A binder for this site on the 5-formyltetrahydrofolate cyclo-ligase of Granulicatella balaenopterae faces a mixed chemical problem. Helices present lysines and arginines among nonpolar side chains, while nearby loops expose methionine, histidine and phenylalanine. Covering the nonpolar groups releases water, but a charge stripped of water needs a new partner.

The target sequence: MMVTKQDIRKSYLEKVKQTSQQERRQQEKEICQQLCQLQVWKEAKTIALTLPMAHELSLDEVFEAAQMAGKCVVVPITRPNHKMVFVYYDAEGPFEMTDFGVREPVFEGSQVCPKTQIDLVVVPGVSYSRSGERVGFGGGYYDRFLADFTQTKLSLAYDFQLYEETIWPREKTDITLDMIITRKGVDVS

The starting nanobody: EVQLVESGGGQVETGGSLRLSCQASGSVSEILNTAWFRQRPGKEREFVATIAAVGGPTTYGSSVKGRFTISRDNAKSTVYLQMNSLKPEDTAVYYCYALLFDSGSWGQGTQVTVSS

Computed backbone of the complex, before any changes:
């Protein structure tokens, strides 16, 4: 019997709850160090990041590294019909809370970054396989956005998020990642 | 599936306090966030407060920040909204919402009426 994506999401949340804040922060620092050594990071001028929820891998180290390296950061705003745009990030805001309690930049007054100007996308997810398959949060926003994206798409993952093989059903519209980075190293697909 | 039942609404004078409860049942281990929304007469639903299941930060709408406090009792699968310094503008139906990975569940709502 094949494991469902819902089973994977349940397992992920339980493992996050079992992982101390100290361990999460340590892995995040080590993951960021791995990311910053990559040529795709060094060459990227515009980086797409998320504003992670509490259960997600924190990108605080990555935001800091991007700022120190003088990179332009863009972050997503959800739009009607499961669409997503990226806007230039300003740490000073303004931000608003969506109907689901997720923090986003205020869309009015934000400058949309065209997809063609994004060099690197850090793609959020629940679990990954070494072959570059991803279980997302279920809305399909990144799969739709990345369908025609030709630059680097990678994910940062805690050790427990990486599976040796894809054990969940793959859907035809699921994107494949270029790289997955854990504290242990980089997997290229 | 997650079901949510709100309670604790009622009528209170300006300056008073109420505590709302939202008890979850079903697949409660799948909840990412629990939030309170409200719908004032003739208005769209608006965000009030949210609390993450994994112990992350709480967040509040600007109109309630400093007056309302969201909290959780995991043993009872219950999220609370402590509402202090109530104003007539706080009169609304208050809804509990549970965010899951690819869906969400709404409660039926509980009426709060703040008299002047």
């Amino acid at each position: 019997m094949m494991v469902t994506k819902q089973d994977i999401r349940k397992s992920y949340l339980e493992k996050v709850k079992q992982t101390s804040q100290q361990e999460r922060r340590q892995q995040e620092k080590e993951i960021c160090q791995q990311l910053c050594q990559l040529q795709v990071w060094k060459e990227a001028k515009t980086i797409a990041l998320t504003l992670p929820m509490a259960h997600e891998l924190s990108l605080d180290e990555v935001f800091e590294a991007a700022q120190m390296a003088g990179k332009c950061v863009v972050v997503p705003i959800t739009r009607p019909n499961h669409k997503m745009v990226f806007v230039y990030y300003d740490a000073e805001g303004p931000f608003e809370m969506t109907d689901f309690g997720v923090r986003e930049p205020v869309f009015e007054g934000s400058q949309v970054c065209p997809k063609t100007q994004i060099d690197l996308v850090v793609v959020p997810g629940v679990s990954y396989s070494r072959s570059g398959e991803r279980v997302g949060f279920g809305g399909g926003y990144y799969d739709r956005f990345l369908a025609d994206f030709t630059q680097t798409k990678l994910s940062l993952a805690y050790d427990f998020q990486l599976y040796e093989e894809t054990i969940w059903p793959r859907e035809k519209t699921d994107i494949t990642l270029d790289m997955i980075i854990t504290r242990k190293g980089v997997d290229v697909s | 599936e997650v079901q949510l039942v709100e309670s604790g609404g009622g009528q209170v004078e300006t300056g008073g306090s109420l505590r709302l409860s939202c008890q979850a049942s079903g697949s409660v281990s799948e909840i990412l966030n629990t939030a309170w929304f409200r719908q004032r007469p003739g208005k769209e639903r608006e965000f009030v407060a949210t609390i993450a299941a994994v112990g992350g930060p709480t967040t509040y709408g600007s109109s309630v920040k400093g007056r309302f406090t969201i909290s959780r009792d995991n043993a009872k699968s219950t999220v609370y909204l402590q509402m202090n310094s109530l104003k007539p503008e706080d009169t609304a139906v208050y809804y509990c919402y549970a965010l899951l990975f690819d869906s969400g569940s709404w409660g039926q709502g509980t009426q709060v009426t703040v008299s002047s």

Numbering runs sequentially along each chain, not by an antibody scheme. All structures and outcomes here come from computation, not from an assay.

Initially, binder Leu32 lies against target Leu13 and His55, Val54 covers target Val16 and its neighbors, and Phe101 nestles among target Arg9, Tyr12, Val126 and Phe137. Binder Phe37, Phe47, Tyr97 and Leu99 meet the target stretch from Met97 to Phe100. Each variant is compared with the parent sequence, the best design up to that point.

## Variant 1: positions 30 and 103

The predicted affinity conferred by glutamate 30 to leucine and serine 103 to glycine exceeds that of the starting design. In CDR1, a hydrogen bond to target Gln6 gives way to packing on target Lys10, whose hydrocarbon stem can suit leucine. Position 103 has no lasting contact either way, and binder Asp102 loses its backbone hydrogen bond to target Phe137. Neither substitution can be credited alone, and both enter the parent sequence.

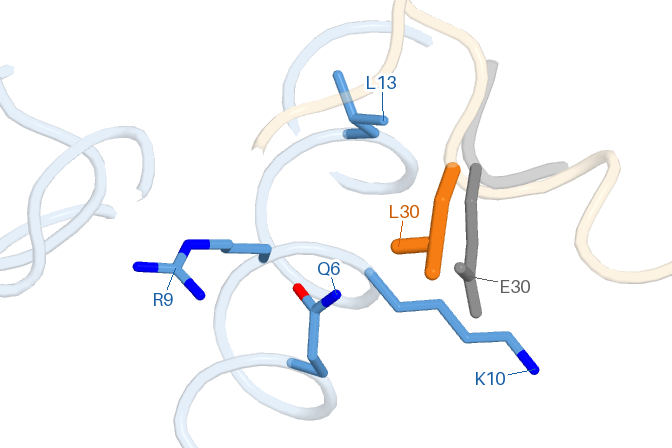
Glutamate 30 to leucine near target Gln6, Arg9, Lys10 and Leu13, with the old side chain gray, the new one orange and target residues blue. In every panel, a dashed line is a polar contact in that particular model; only those that persist from model to model count as bonds in the text.

## Variant 2: positions 30, 32 and 101

Changing leucine 30 to aspartate, leucine 32 to glutamine and phenylalanine 101 to leucine likely disfavors complex formation strongly. The variant cannot be placed reliably, so its contacts are unknown. The old side chains all pack on the helix bearing target Lys10 and Leu13, and making two polar while shrinking the third plausibly removes too much nonpolar surface.

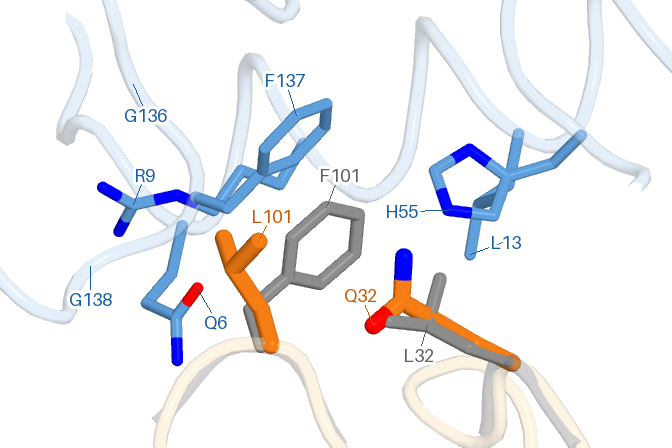
Phenylalanine 101 to leucine and leucine 32 to glutamine, laid onto the earlier pose near target Arg9, Leu13, His55 and Phe137.

## Variant 3: position 31

Looking at isoleucine 31 to phenylalanine, the computed binding verdict is strongly unfavorable. Binder Ile31 only grazes target Leu13, and no dependable pose emerges with the ring. So little contact cannot explain the loss; perhaps isoleucine supports the shape of CDR1.

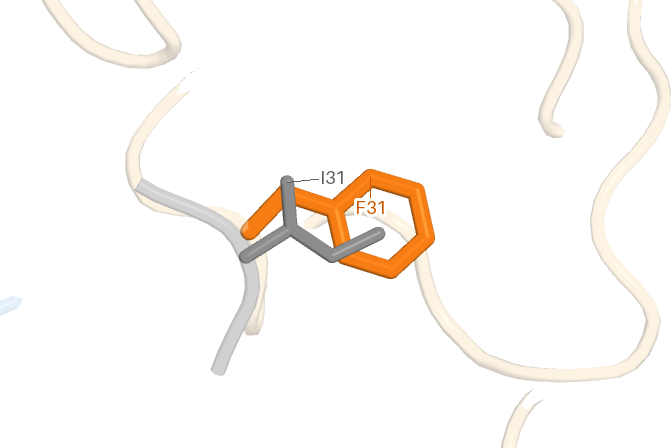
Isoleucine 31 to phenylalanine, with no target residue near enough to draw.

## Variant 4: positions 32, 99 and 101

With leucine 32 to phenylalanine, leucine 99 to phenylalanine and phenylalanine 101 to tyrosine, predicted affinity trails far behind that of the parent sequence. All three old residues make nonpolar contacts, binder Leu99 with target Met53 and Phe100. The new arrangement is uncertain, but added bulk or a buried hydroxyl could spoil a close fit.

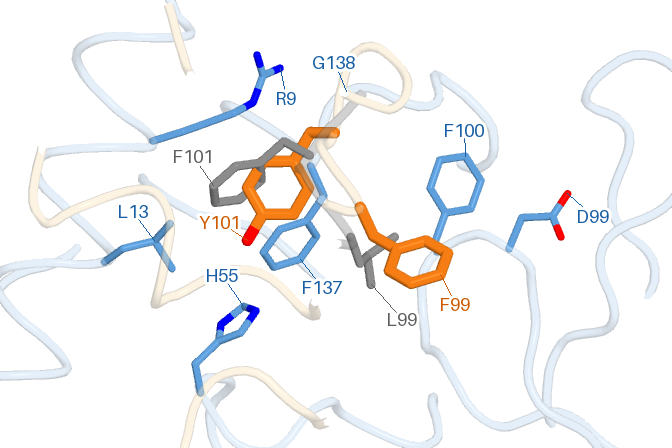
Phenylalanine 101 to tyrosine and leucine 99 to phenylalanine near target Arg9, Leu13, Phe100 and Phe137.

## Variant 5: positions 33 and 54

Asparagine 33 to threonine with valine 54 to methionine likely disfavors complex formation. Binder Thr33 loosens the contact with target Met53, while Met54 in CDR2 adds target Leu13 and Lys17 to valine's partners, Val16 and His55. The wider reach may not repay the cost of ordering a flexible chain, though either substitution could be responsible.

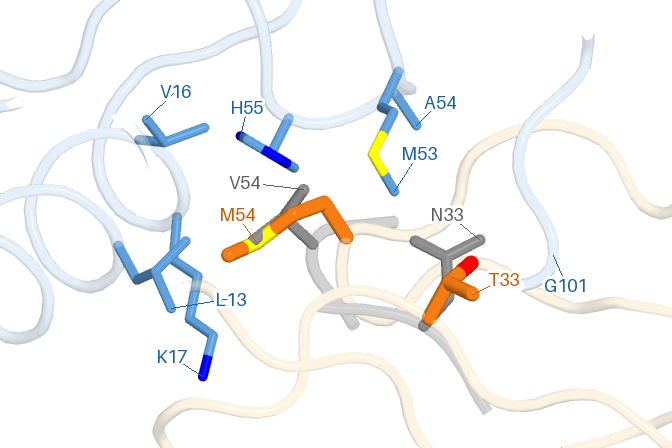
Valine 54 to methionine and asparagine 33 to threonine near target Leu13, Val16, Lys17, Met53 and His55.

## Variant 6: position 55

For glycine 55 to aspartate, the predicted binding verdict is favorable. Glycine merely brushes target Gln21, whereas aspartate packs against it, hydrogen bonds to it and forms a salt bridge with target Arg24. Binder Pro57 also settles onto target Ala54. Pairing a carboxylate with these hydrogen bond donors probably explains the gain, and Asp55 joins the parent sequence.

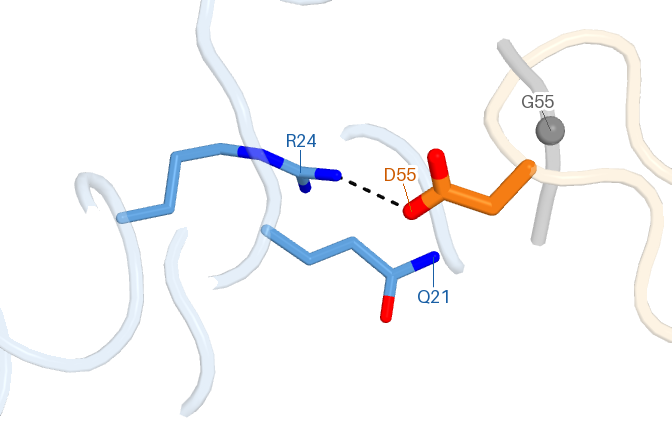
Glycine 55 to aspartate beside target Gln21 and Arg24.

## Variant 7: position 33

The modelled affinity conferred by asparagine 33 to tyrosine trails that of the parent sequence. Asparagine now only skims target Met53; tyrosine packs on target Met53, Phe100 and Gly101 and hydrogen bonds to the backbone of the last two. However, binder Leu99 loses target Met53, so the ring may be displacing useful packing.

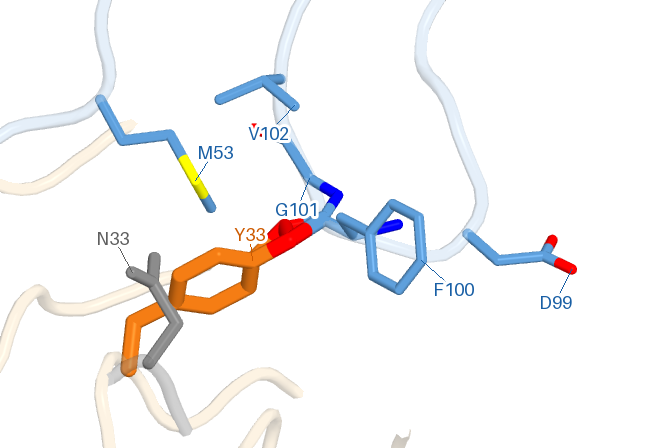
Asparagine 33 to tyrosine near target Met53, Phe100 and Gly101.

## Variant 8: positions 29 and 33

Serine 29 to aspartate with asparagine 33 to tyrosine likely leaves complex formation essentially unaffected. Position 29 stays at the fringe of target Lys10, Leu13 and Lys17. Binder Tyr33 again packs on target Met53, but now hydrogen bonds to the backbone of target Ala54, a placement that may be easier to accommodate.

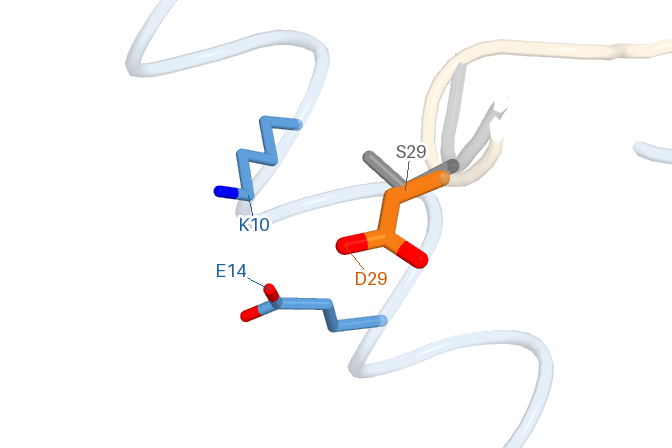
Serine 29 to aspartate near target Lys10 and Glu14.

## Variant 9: position 29

Looking at serine 29 to aspartate alone, the computed binding verdict is neutral. A marginal contact becomes a salt bridge with target Lys10. At the edge of the interface, such a pair may be worth little more than the hydration it replaces. The parent sequence keeps serine.

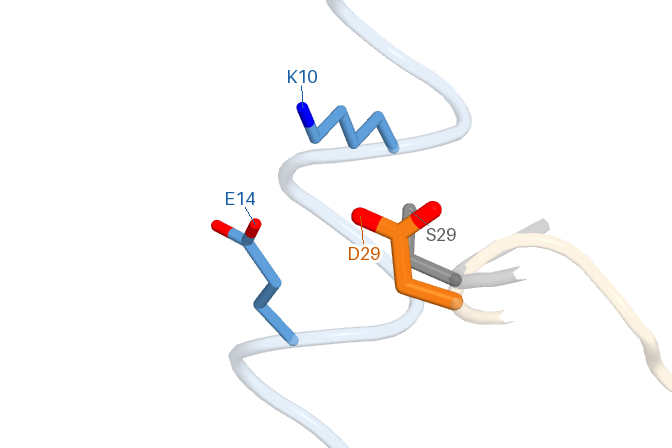
Serine 29 to aspartate as a single substitution, with target Lys10 and Glu14.

## Variant 10: position 57

The affinity expected from proline 57 to tyrosine trails that of the parent sequence. Proline rests on target Ala54, but tyrosine finds no stable partner. Binder Asp55 loses its salt bridge to target Arg24, although Phe101 gains target Leu13. Proline's rigid ring may hold CDR2 in the shape that presents the aspartate.

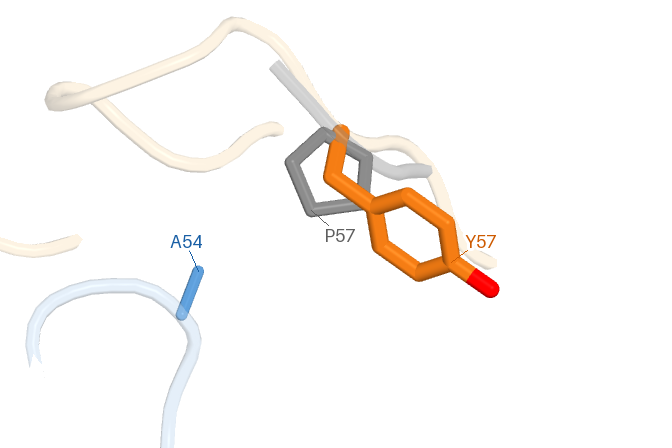
Proline 57 to tyrosine near target Ala54.

## Variant 11: positions 29, 33 and 100

Combining serine 29 to aspartate, asparagine 33 to tyrosine and leucine 100 to glycine likely disfavors complex formation. Binder Asp29 pairs with target Lys10 but approaches the like charge of Glu14. Binder Tyr33 packs on target Met53 and Phe100, and Leu99 again loses Met53. Only Gly100 distinguishes this sequence from variant 8. Neither leucine nor glycine holds a target contact there, so the effect is presumably indirect, perhaps a loosened CDR3.

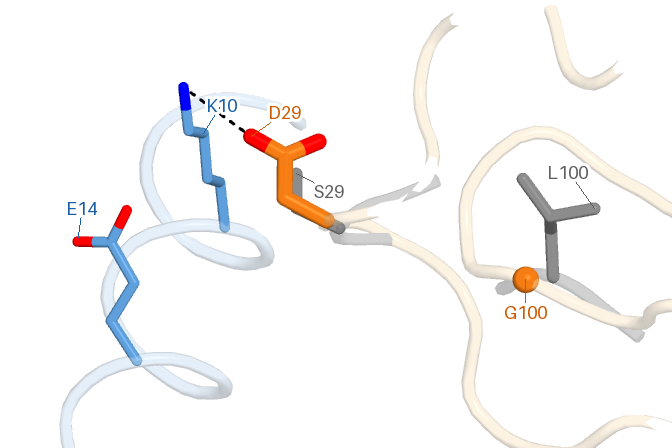
Serine 29 to aspartate and leucine 100 to glycine, with target Lys10 and Glu14.

## Variant 12: positions 33, 56 and 104

For asparagine 33 to tyrosine, glycine 56 to aspartate and glycine 104 to glutamate, the predicted binding verdict is favorable. Binder Tyr33 packs on target Met53 and hydrogen bonds to the Ala54 backbone. Binder Phe47 gains target Gly101 and Phe101 trades target Tyr12 for Leu13, while Leu99 loses target Met53 and Asp55 its hydrogen bond to Gln21.

Neither new acid touches the target steadily, so the contacts leave the gain largely unexplained; long-range attraction to the basic helices is one possibility. All three substitutions enter the parent sequence.

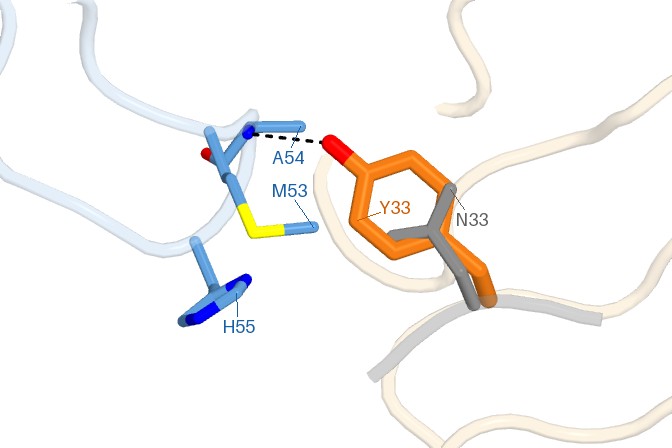
Asparagine 33 to tyrosine beside target Met53, Ala54 and His55.

## Variant 13: positions 29, 33 and 56

With serine 29 to aspartate, tyrosine 33 to asparagine and aspartate 56 to glycine, modelled affinity trails that of the parent sequence. Binder Asp29 bridges to target Lys10, and several CDR3 contacts form or return. However, position 33 loses its hold on target Met53 and Ala54, and framework Phe37 and Phe47 release target Asp99 and Gly101. Since Asp29 was neutral alone, the loss suggests that Tyr33, Asp56 or both help in this background.

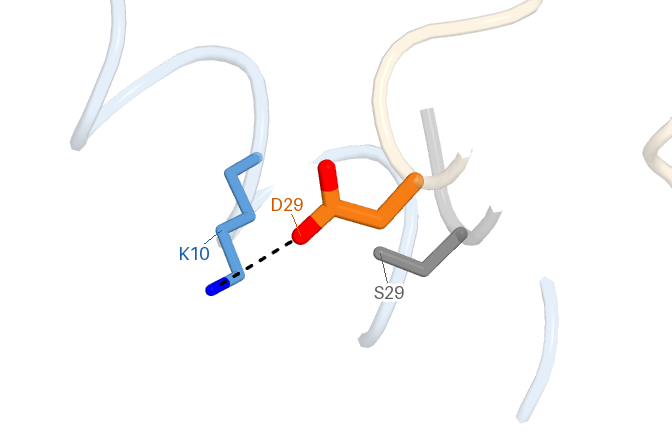
Serine 29 to aspartate beside target Lys10.

## Variant 14: position 55

Aspartate 55 to glycine likely disfavors complex formation. The salt bridge with target Arg24 and most contact with Gln21 disappear. Binder Val54 gains target Lys17, and Phe47 loses target Gly101. The result mirrors variant 6, supporting the value of this aspartate even with another acid next door.

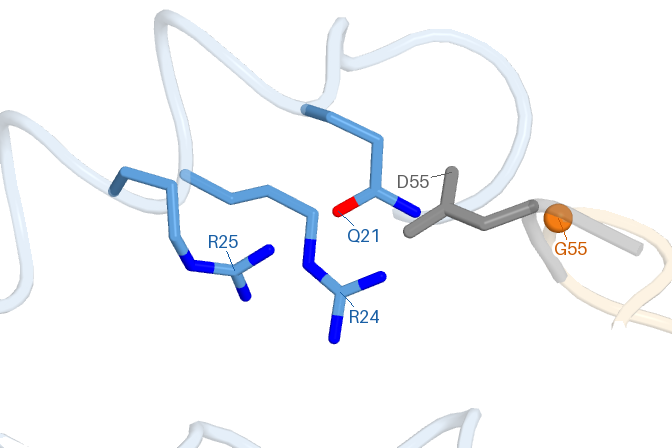
Aspartate 55 to glycine near target Gln21, Arg24 and Arg25.

## Variant 15: positions 54, 97 and 101

Looking at valine 54 to threonine, tyrosine 97 to glutamate and phenylalanine 101 to leucine, the computed binding verdict is strongly unfavorable. No trustworthy pose results. The old residues cover target Val16 and His55, Phe100, and Arg9, Leu13 and Phe137, respectively. A hydroxyl, a charge and a smaller side chain could each weaken that packing, and their effects cannot be separated.

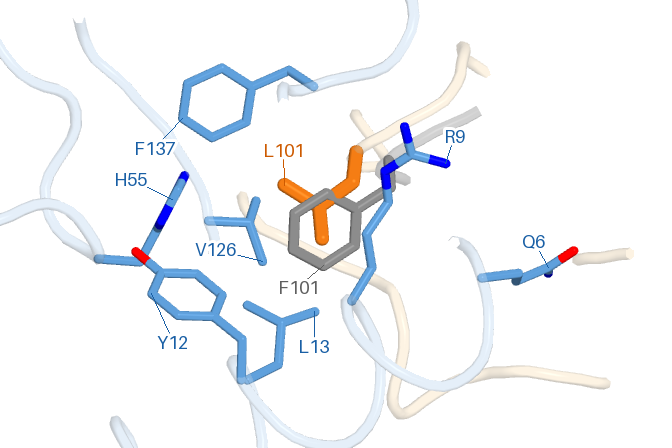
Phenylalanine 101 to leucine near target Arg9, Tyr12, Leu13 and Phe137.

## What the site asks of a binder

The best design is variant 12: EVQLVESGGGQVETGGSLRLSCQASGSVSLILYTAWFRQRPGKEREFVATIAAVDDPTTYGSSVKGRFTISRDNAKSTVYLQMNSLKPEDTAVYYCYALLFDGESWGQGTQVTVSS

It carries Leu30, Tyr33, Asp55, Asp56, Gly103 and Glu104. Its predicted binding is far better than that of the starting design, although the modelled interface is only moderately certain.

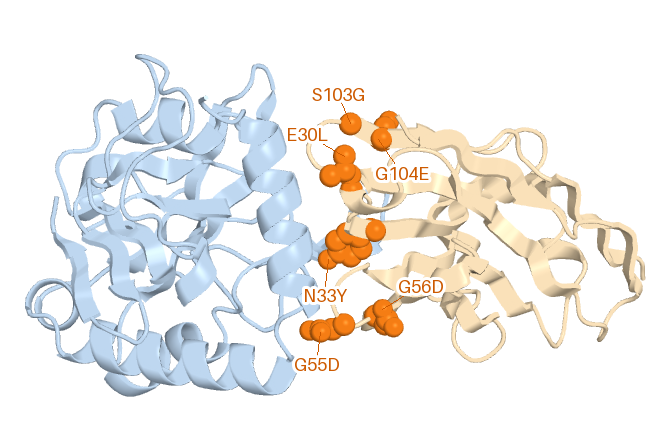
The final complex, with the target pale blue, the binder pale orange and side chains that differ from the start as orange spheres.

The predictions favor a nonpolar core of binder Leu30, Leu32, Val54 and Phe101 against the target's Arg9 to Val16 helix, His55 and Phe137, with Phe37, Phe47, Tyr97 and Leu99 gathered around target Phe100. The best-supported polar feature is binder Asp55 facing target Arg24, with Pro57 kept nearby. Tyr33 against target Met53 and Ala54 is favored only in combination, here with Asp56 and Glu104, and an acid at binder position 29 brings no gain alone.

The predictions argue against an aromatic ring at binder position 31, tyrosine at 57 and glycine at 100. They also disfavor making several core residues more polar or different in size at once. Every variant replacing binder Phe101 fares far worse, though it is never changed alone, so keeping that ring is the cautious choice.